The starting design is a nanobody that sits against strands and loops of a lipocalin-like domain-containing protein from Lacihabitans. All structures and binding outcomes here come from computation, not experiment.

Target: MRLIGSYIFLLFQIASCNSNSDDMVYSKRDTILGKWQLFETCISPGNACVLRKVKDGVIIEFKANGEYLVSNSNKGDGAFECGGKYEVFEIQTNPSQQAIEFRPSCNKALWTHRLVFNENNTININPLCIEECRYTFKPVD

Starting nanobody: EVQLVESGGGLVQAGESLRLSCAASGSIKNIFYTGWYRQPPGKQREGVAAIPQGKQKQYAESVKGRFAISKANAKNTVYLQMNSLRPEDTAVYYCKVFSREGEYWGQGTQVTVSS

The two are predicted to dock like this:
């Protein structure tokens, strides 16, 4: 009798048990869904970027139906002036990069940002600056 | 395979002007932005000016009021008008197009500003 069946059974058992734990907010680190709050920026004026903490930053909620909502936004916040529709996609670079397109409902603008999932359960949603710029968001409830 | 080719560099005296051009060999679709970067001698490459898709032009602080970026869409060409040049503007200037299909860079054109 071959051992192949036993290994497959164990793998399926482990994956099924852990995917729906009480830590679902943290286990969705590979998806953008849910609420995120800007808490840190690092923006370069031409040299190394300047790290700054953000108090009461914009809150973005990404929904499974392709809509996003914003709160704590300011006039002139570009993609985050109001909610609208979003799409996550890959750019064909080497290695490939994730990006996110925003279509705010309050105007006809279209915004493209780079998207990075970080090891510490934060994400970067970075505008396309002439210098590198980073906007770091933490998960919130 | 689309290539970007810069032209218009050269040697000029301080206070003079140059106009750089960047022509694409073909059409690039779904452009997020087009811009100019420069690498001064012994320094890292730095951003100079950009035109984000449908957005306001961006300029580095060191060039605001002196440099102007523009596009001729019918020619697939982007320009950098450089006025009131200074010795510190000496660099290799690169154009960049960033699109859904990837990043495109030119090979660069030398600008040298003598005092």
């Amino acid at each position: 009798m071959r051992l192949i069946g036993s290994y497959i059974f164990l793998l399926f058992q482990i994956a099924s048990c852990n995917s729906n734990s009480d830590d679902m907010v943290y286990s969705k680190r590979d998806t953008i869904l849910g609420k995120w709050q800007l808490f840190e920026t690092c923006i370069s004026p031409g040299n190394a970027c300047v790290l700054r903490k953000v108090k009461d930053g914009v809150i973005i909620e990404f929904k499974a139906n392709g809509e996003y909502l914003v709160s704590n936004s300011n006039k002139g916040d570009g993609a985050f002036e109001c909610g609208g529709k979003y799409e996550v996609f890959e750019i064909q670079t080497n290695p490939s990069q994730q990006a996110i397109e925003f279509r705010p409902s309050c105007n006809k603008a279209l915004w493209t940002h780079r998207l990075v999932f970080n090891e510490n359960n934060t994400i970067n949603i970075n505008p396309l600056c002439i210098e590198e710029c980073r906007y770091t968001f933490k998960p919130v409830d | 395979e689309v290539q970007l080719v810069e032209s218009g560099g050269g040697l000029v005296q301080a206070g003079e002007s140059l106009r750089l051009s960047c022509a694409a060999s073909g059409s690039i679709k779904n452009i997020f932005y087009t811009g100019w970067y420069r690498q001064p001698p012994g320094k890292q490459r730095e951003g100079v000016a950009a035109i984000p898709q449908g957005k306001q032009k961006q300029y580095a602080e060191s060039v605001k009021g002196r440099f102007a970026i523009s596009k001729a869409n019918a020619k697939n060409t982007v320009y950098l008008q450089m006025n009131s040049l200074r010795p510190e503007d000496t660099a290799v200037y690169y154009c960049k197009v960033f699109s859904r299909e990837g990043e495109y860079w030119g090979q660069g054109t030398q600008v040298t500003v003598s005092s």

Numbering runs sequentially along each chain, not by an antibody scheme. In the binder's CDR1, Phe32 lies against target Phe89, Ile91, Thr112 and Leu128, and Tyr33 also meets Leu128. Binder Tyr37, Ala50 and Gln58 gather around target Ile130, while Lys55 in CDR2 reaches target Leu110 and Trp111. In CDR3, Phe98 covers target Ile91, Arg114 and Leu128, and Arg100 and Glu103 form salt bridges with target Glu87 and Arg114, respectively.

## Round 1: Arg100Phe/Glu101Ser

Arg100Phe/Glu101Ser is predicted to weaken binding greatly. Phenylalanine keeps the contact with target Phe89 and adds packing and a backbone hydrogen bond with Gln92, but cannot replace the salt bridge to Glu87. Binder residue 101 stays peripheral, so the lost positive charge is the likelier cause.

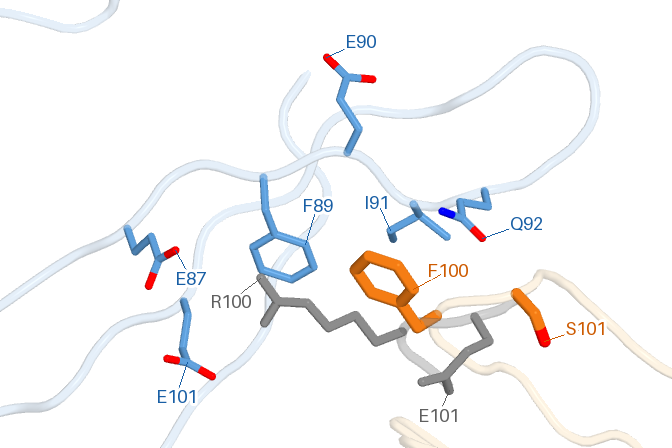
Arg100Phe/Glu101Ser, with old side chains gray, new ones orange, and target residues including Glu87, Phe89 and Gln92 blue. The close-ups each come from a single predicted structure, whose polar contacts are dashed; the discussion ignores those that don't recur across predictions.

## Round 2: Phe32Gln

Phe32Gln is expected to reduce affinity. Glutamine hydrogen-bonds to target Thr112 but gives up Phe89, Ile91 and Leu128. A polar bond seems poor compensation for uncovering this hydrophobic patch.

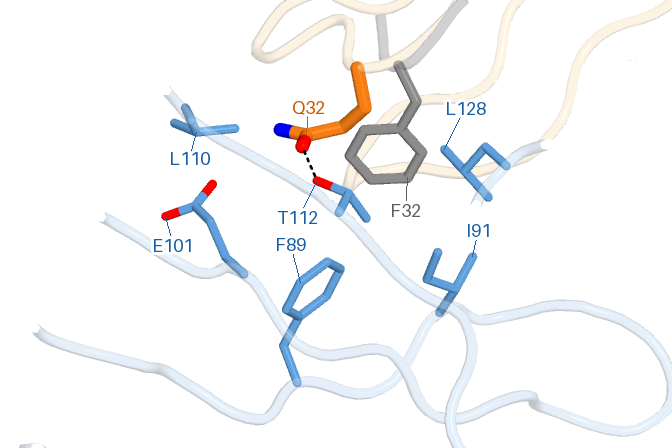
Phe32Gln beside target Phe89, Ile91, Thr112 and Leu128.

## Round 3: Arg100Asn

Weaker binding is predicted for Arg100Asn. Asparagine still touches target Phe89 and gains a backbone hydrogen bond with Gln92, but the Glu87 salt bridge disappears. This single mutation shows that arginine contributes, probably through its charge.

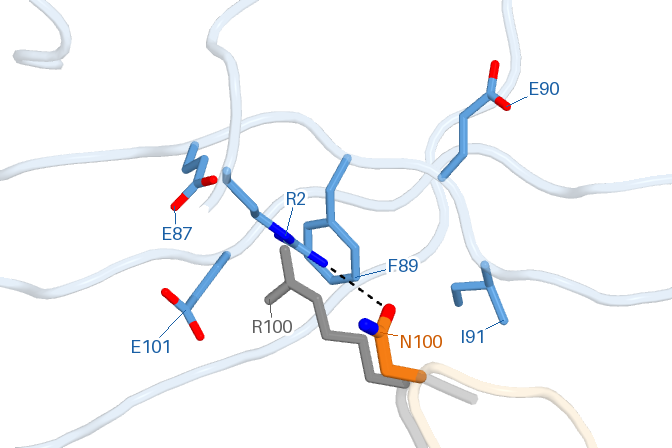
Arg100Asn with target Glu87, Phe89 and Glu101.

## Round 4: Glu101Lys

Glu101Lys leaves predicted affinity about the same, and the starting design remains the current lead. Either side chain only grazes target Gln92, which may explain why even a charge reversal is tolerated.

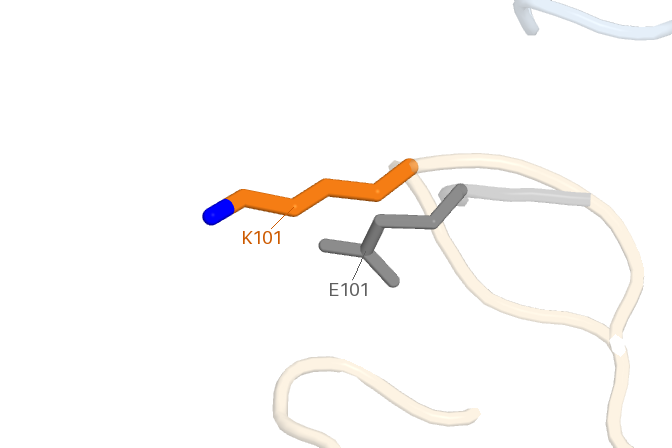
The binder's Glu101Lys, with no target residue near enough to draw.

## Round 5: Phe98Leu/Gly102Ala

Phe98Leu/Gly102Ala is expected to enhance affinity and becomes the current lead. Local contacts do not explain this: leucine loses the ring's packing against target Ile91, Arg114 and Leu128, and alanine hardly reaches the target. Nearby, however, binder Arg100 gains a salt bridge to target Glu101, and the binder's own Glu101 makes a backbone hydrogen bond with target Gln92. The pair may let CDR3 settle more favorably.

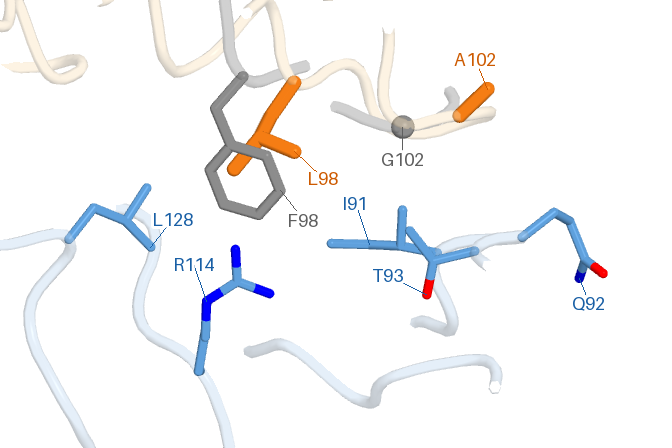
Phe98Leu/Gly102Ala near target Ile91, Gln92, Arg114 and Leu128.

## Round 6: Phe32Leu

Phe32Leu is predicted to strengthen binding and is carried forward. Leucine keeps target Phe89, Ile91 and Thr112 while releasing Leu128. Binder Leu98 now reaches target Ile91, and binder Gln58 hydrogen-bonds to the backbone of target Leu128. A smaller side chain that is still hydrophobic may allow the rest of the interface to fit better.

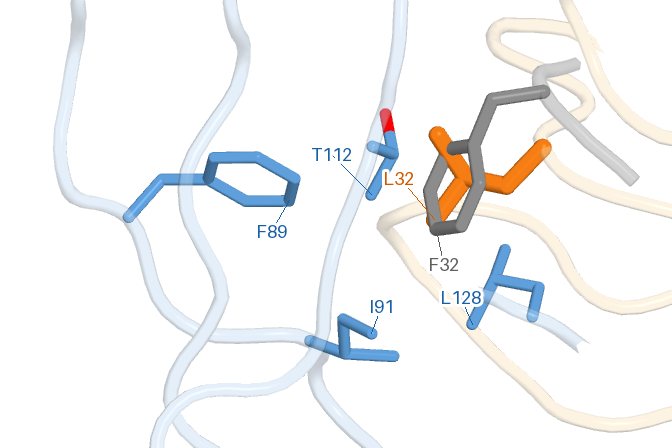
Phe32Leu among target Phe89, Ile91, Thr112 and Leu128.

## Round 7: Tyr33Leu/Gln58Arg

With Tyr33Leu/Gln58Arg, expected affinity is essentially unchanged, and the current lead stands. Leucine meets target Leu128 as tyrosine did. Arginine stays against target Ile130 but loses glutamine's hydrogen bonds to the Leu128 and Ile130 backbone. Those bonds may be dispensable, or the mutations may offset each other.

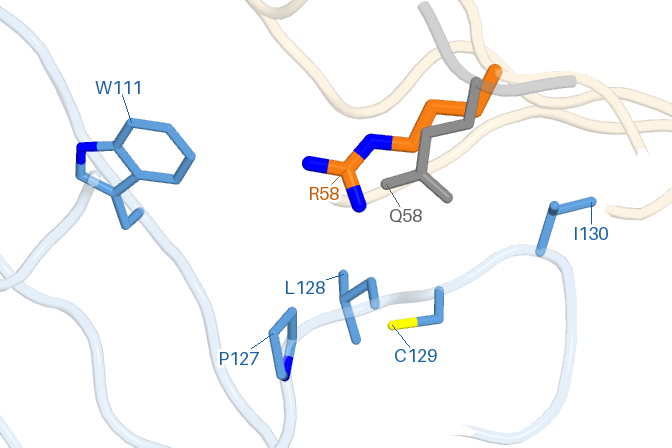
Gln58Arg alongside target Trp111, Leu128 and Ile130.

## Round 8: Leu98Phe/Arg100His

Leu98Phe/Arg100His is expected to reduce affinity sharply. The restored phenylalanine adds contact with target Leu128, while histidine keeps Phe89 but loses the salt bridges to target Glu87 and Glu101 and the backbone bond with Gln92. Short and mostly neutral, histidine is probably a poor substitute for arginine here.

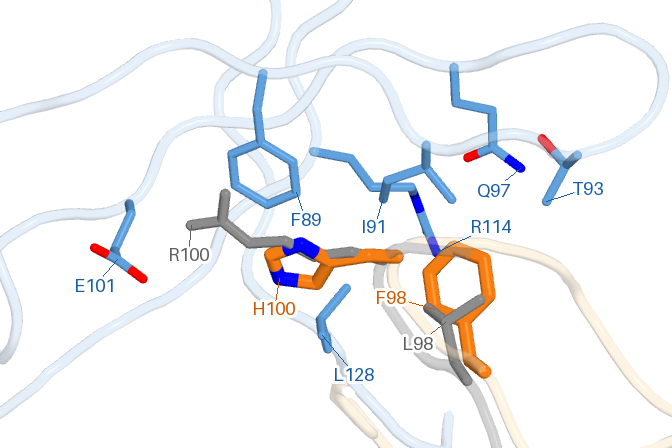
Leu98Phe/Arg100His with target Phe89, Ile91, Glu101 and Leu128.

## Round 9: Leu32Phe/Ala50His

Binding is predicted to weaken with Leu32Phe/Ala50His. Phenylalanine regains target Leu128, and histidine touches Ile130 as alanine did, but binder Tyr37 loses its contact with that isoleucine. Undoing round 6 could account for the result, so any crowding by histidine remains uncertain.

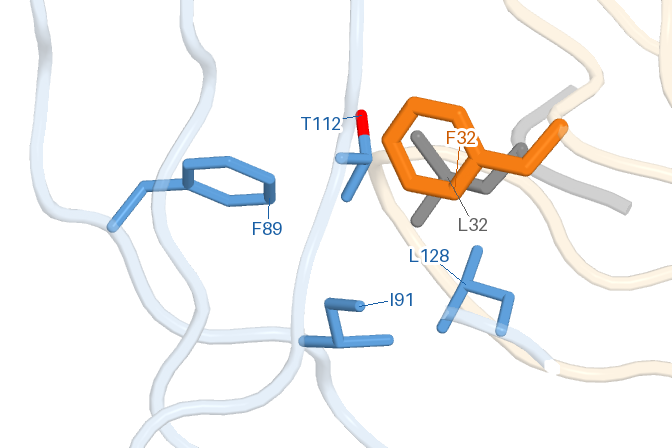
Leu32Phe beside target Phe89, Ile91, Thr112 and Leu128.

## Round 10: Arg100Tyr/Glu101Asp

Arg100Tyr/Glu101Asp is predicted to weaken binding severely. Tyrosine rests on target Phe89 and hydrogen-bonds to target Glu101, but arginine's salt bridges are gone. Since binder residue 101 remains marginal, the likely lesson is that a neutral donor cannot replace the charge.

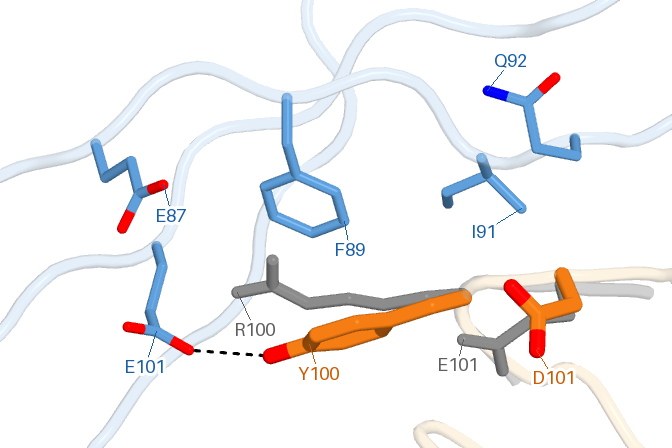
Arg100Tyr/Glu101Asp near target Glu87, Phe89, Gln92 and Glu101.

## Round 11: Arg100Gly/Glu101Ala

A large reduction in affinity is expected from Arg100Gly/Glu101Ala. The nanobody cannot be placed reliably on the target, so its new contacts are unknown. Glycine has no side chain to take over arginine's salt bridges or packing, and it may also loosen CDR3.

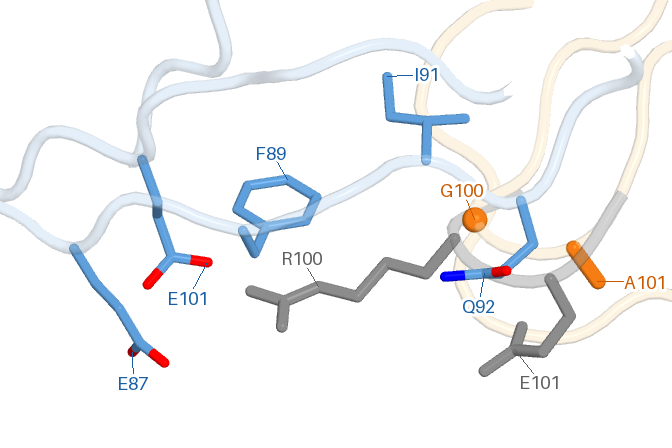
Arg100Gly/Glu101Ala with target Glu87, Phe89 and Glu101.

## Round 12: Leu32Val/Gln58His

Leu32Val/Gln58His is expected to reduce affinity. Valine touches target Thr112 and Leu128 but no longer Phe89 or Ile91. Histidine keeps target Ile130 without glutamine's bonds to the backbone. Losing those bonds was tolerated in round 7, so valine's shorter reach is the stronger suspect.

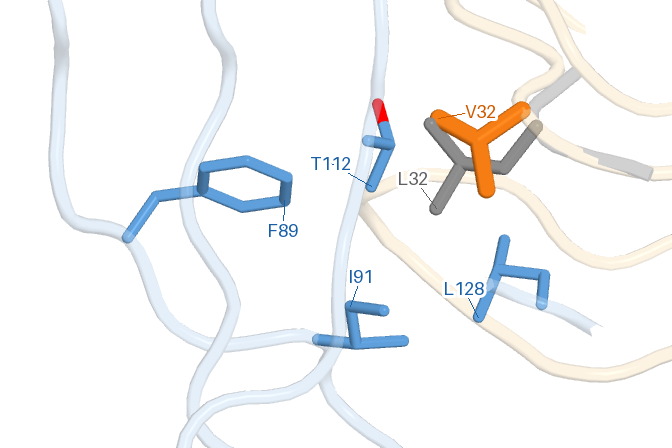
Leu32Val among target Phe89, Ile91, Thr112 and Leu128.

## Round 13: Arg100Lys

Arg100Lys makes little difference to predicted binding and is not retained. Lysine loses the salt bridge to target Glu87 but preserves the one to target Glu101, along with the Phe89 packing and Gln92 backbone bond. This suggests that a long, positive side chain matters more than arginine's particular head group.

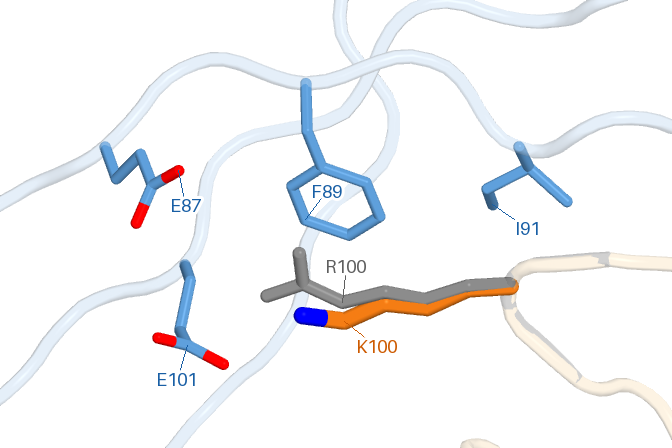
Arg100Lys beside target Glu87, Phe89 and Glu101.

## Round 14: Leu32Ser/Ala102Pro

Much weaker binding is predicted for Leu32Ser/Ala102Pro. Serine trades packing against target Phe89, Ile91 and Thr112 for a hydrogen bond to Thr112, recalling glutamine in round 2. Proline makes no lasting target contact and may constrain CDR3, where Arg100 loses its backbone bond to target Gln92. Either mutation could contribute.

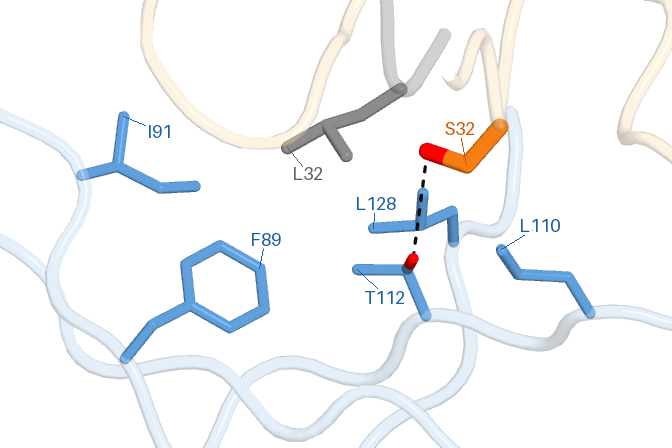
Leu32Ser near target Phe89, Ile91 and Thr112.

## Round 15: Tyr33Met/Leu98Met

Tyr33Met/Leu98Met is predicted to strengthen binding, and both mutations join the current lead. Binder Met33 keeps target Leu128 and adds Ile130, while binder Met98 keeps target Ile91 and adds Arg114 and Leu128. Flexible, unbranched methionines plausibly follow this surface well, outweighing binder Leu32's lost contact with target Ile91. Their separate contributions are unknown.

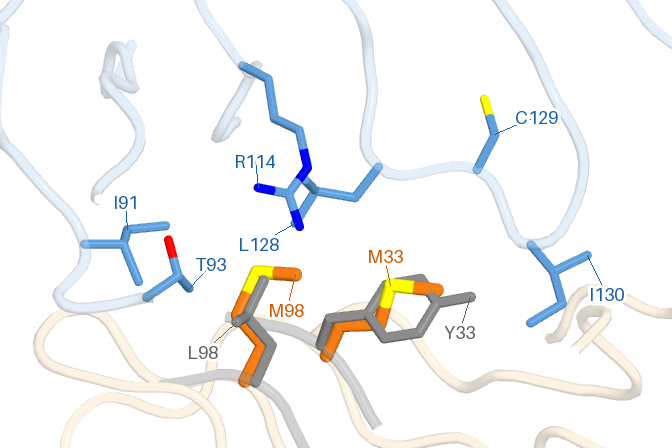
Tyr33Met/Leu98Met with target Ile91, Arg114, Leu128 and Ile130.

## Round 16: Met33Leu/Arg100Leu

Met33Leu/Arg100Leu is expected to reduce affinity greatly. Binder Leu33 lets go of target Ile130, and binder Leu100 retains target Phe89 but cannot pair with target Glu87 or Glu101. Hydrophobic contact again seems insufficient at position 100, though losing methionine may add to the cost.

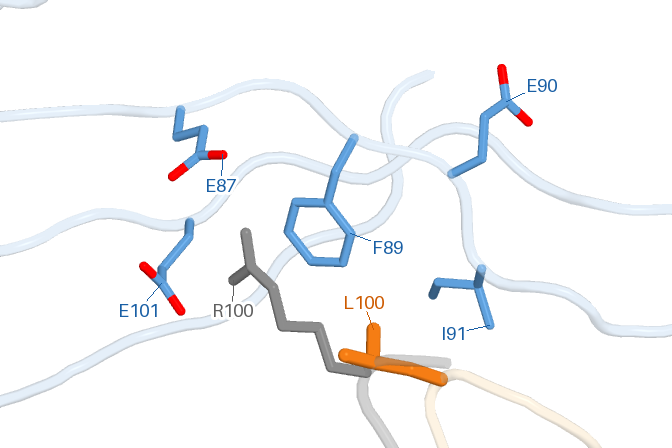
Arg100Leu alongside target Glu87, Phe89 and Glu101.

## Round 17: Leu32Ile/Tyr59Thr

Predicted affinity holds roughly steady with Leu32Ile/Tyr59Thr, so the current lead stays. Isoleucine preserves leucine's contacts with target Phe89 and Thr112 and adds Leu128. Binder residue 59 only brushes the target before and after. A similarly sized hydrophobic residue appears acceptable at position 32.

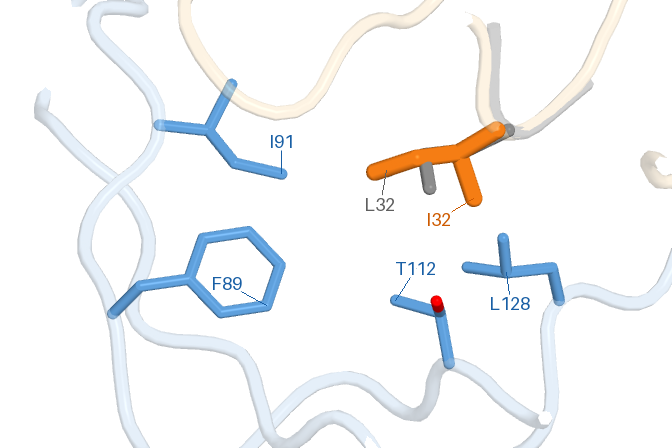
Leu32Ile beside target Phe89, Ile91, Thr112 and Leu128.

## Round 18: Arg100Ala/Ala102Asp

Arg100Ala/Ala102Asp is predicted to weaken binding by a wide margin. Alanine gains a backbone bond with target Gln92 but forfeits the salt bridges and the Phe89 packing. Aspartate scarcely touches the target, although it makes CDR3 still more negative, which probably suits the target's glutamates poorly.

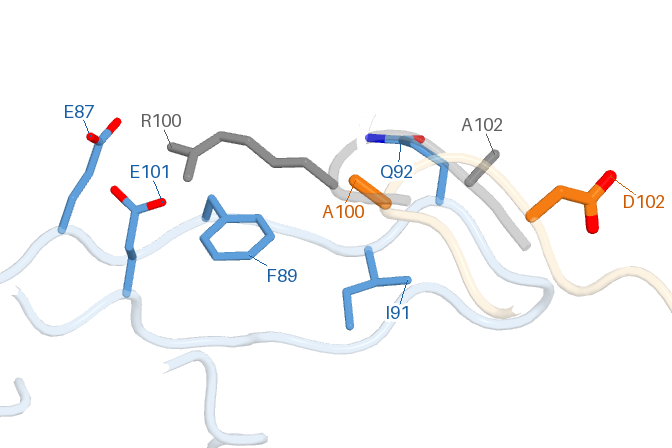
Arg100Ala/Ala102Asp near target Glu87, Phe89, Gln92 and Glu101.

## What the target wants

The best design is the lead from round 15, which carries Phe32Leu/Tyr33Met/Phe98Met/Gly102Ala relative to the start. Together these mutations are expected to enhance affinity greatly, and the interface is modelled with confidence.

Final nanobody: EVQLVESGGGLVQAGESLRLSCAASGSIKNILMTGWYRQPPGKQREGVAAIPQGKQKQYAESVKGRFAISKANAKNTVYLQMNSLRPEDTAVYYCKVMSREAEYWGQGTQVTVSS

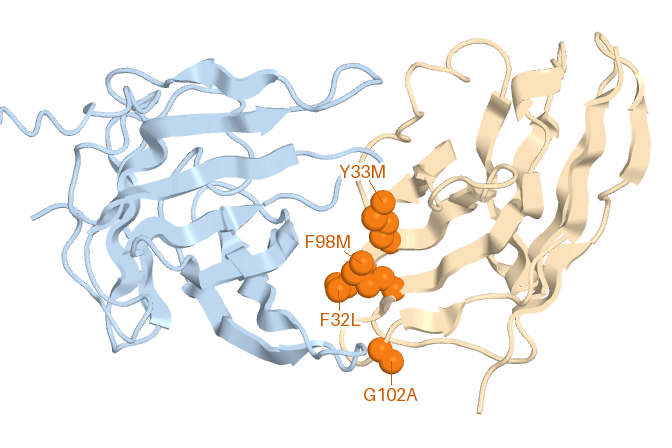
The final complex, with the target pale blue, the binder pale orange and side chains that differ from the start as orange spheres.

The predictions most consistently favor a long, positive side chain at binder position 100, lying against target Phe89 and reaching the acidic site formed by target Glu87 and Glu101. Arginine and lysine serve about equally well.

They also favor aliphatic side chains over the target's hydrophobic surface. Binder position 32 suits leucine, and apparently isoleucine, against target Phe89 and Thr112. Methionines at binder positions 33 and 98, favored as a pair, span target Ile91, Arg114, Leu128 and Ile130. Binder Ala102 is retained, though its own benefit is never isolated.

Around this core, binder Tyr37, Ala50 and Gln58 hold target Ile130, binder Lys55 meets target Leu110 and Trp111, and binder Glu103 pairs with target Arg114. None of these is tested alone. Binder position 101, which bonds through its backbone, appears more forgiving.

The predictions argue against polar or short side chains at binder position 32 and, above all, against an uncharged residue at position 100. Every design that gives up that charge is expected to bind more weakly, even when it gains packing or hydrogen bonds in return.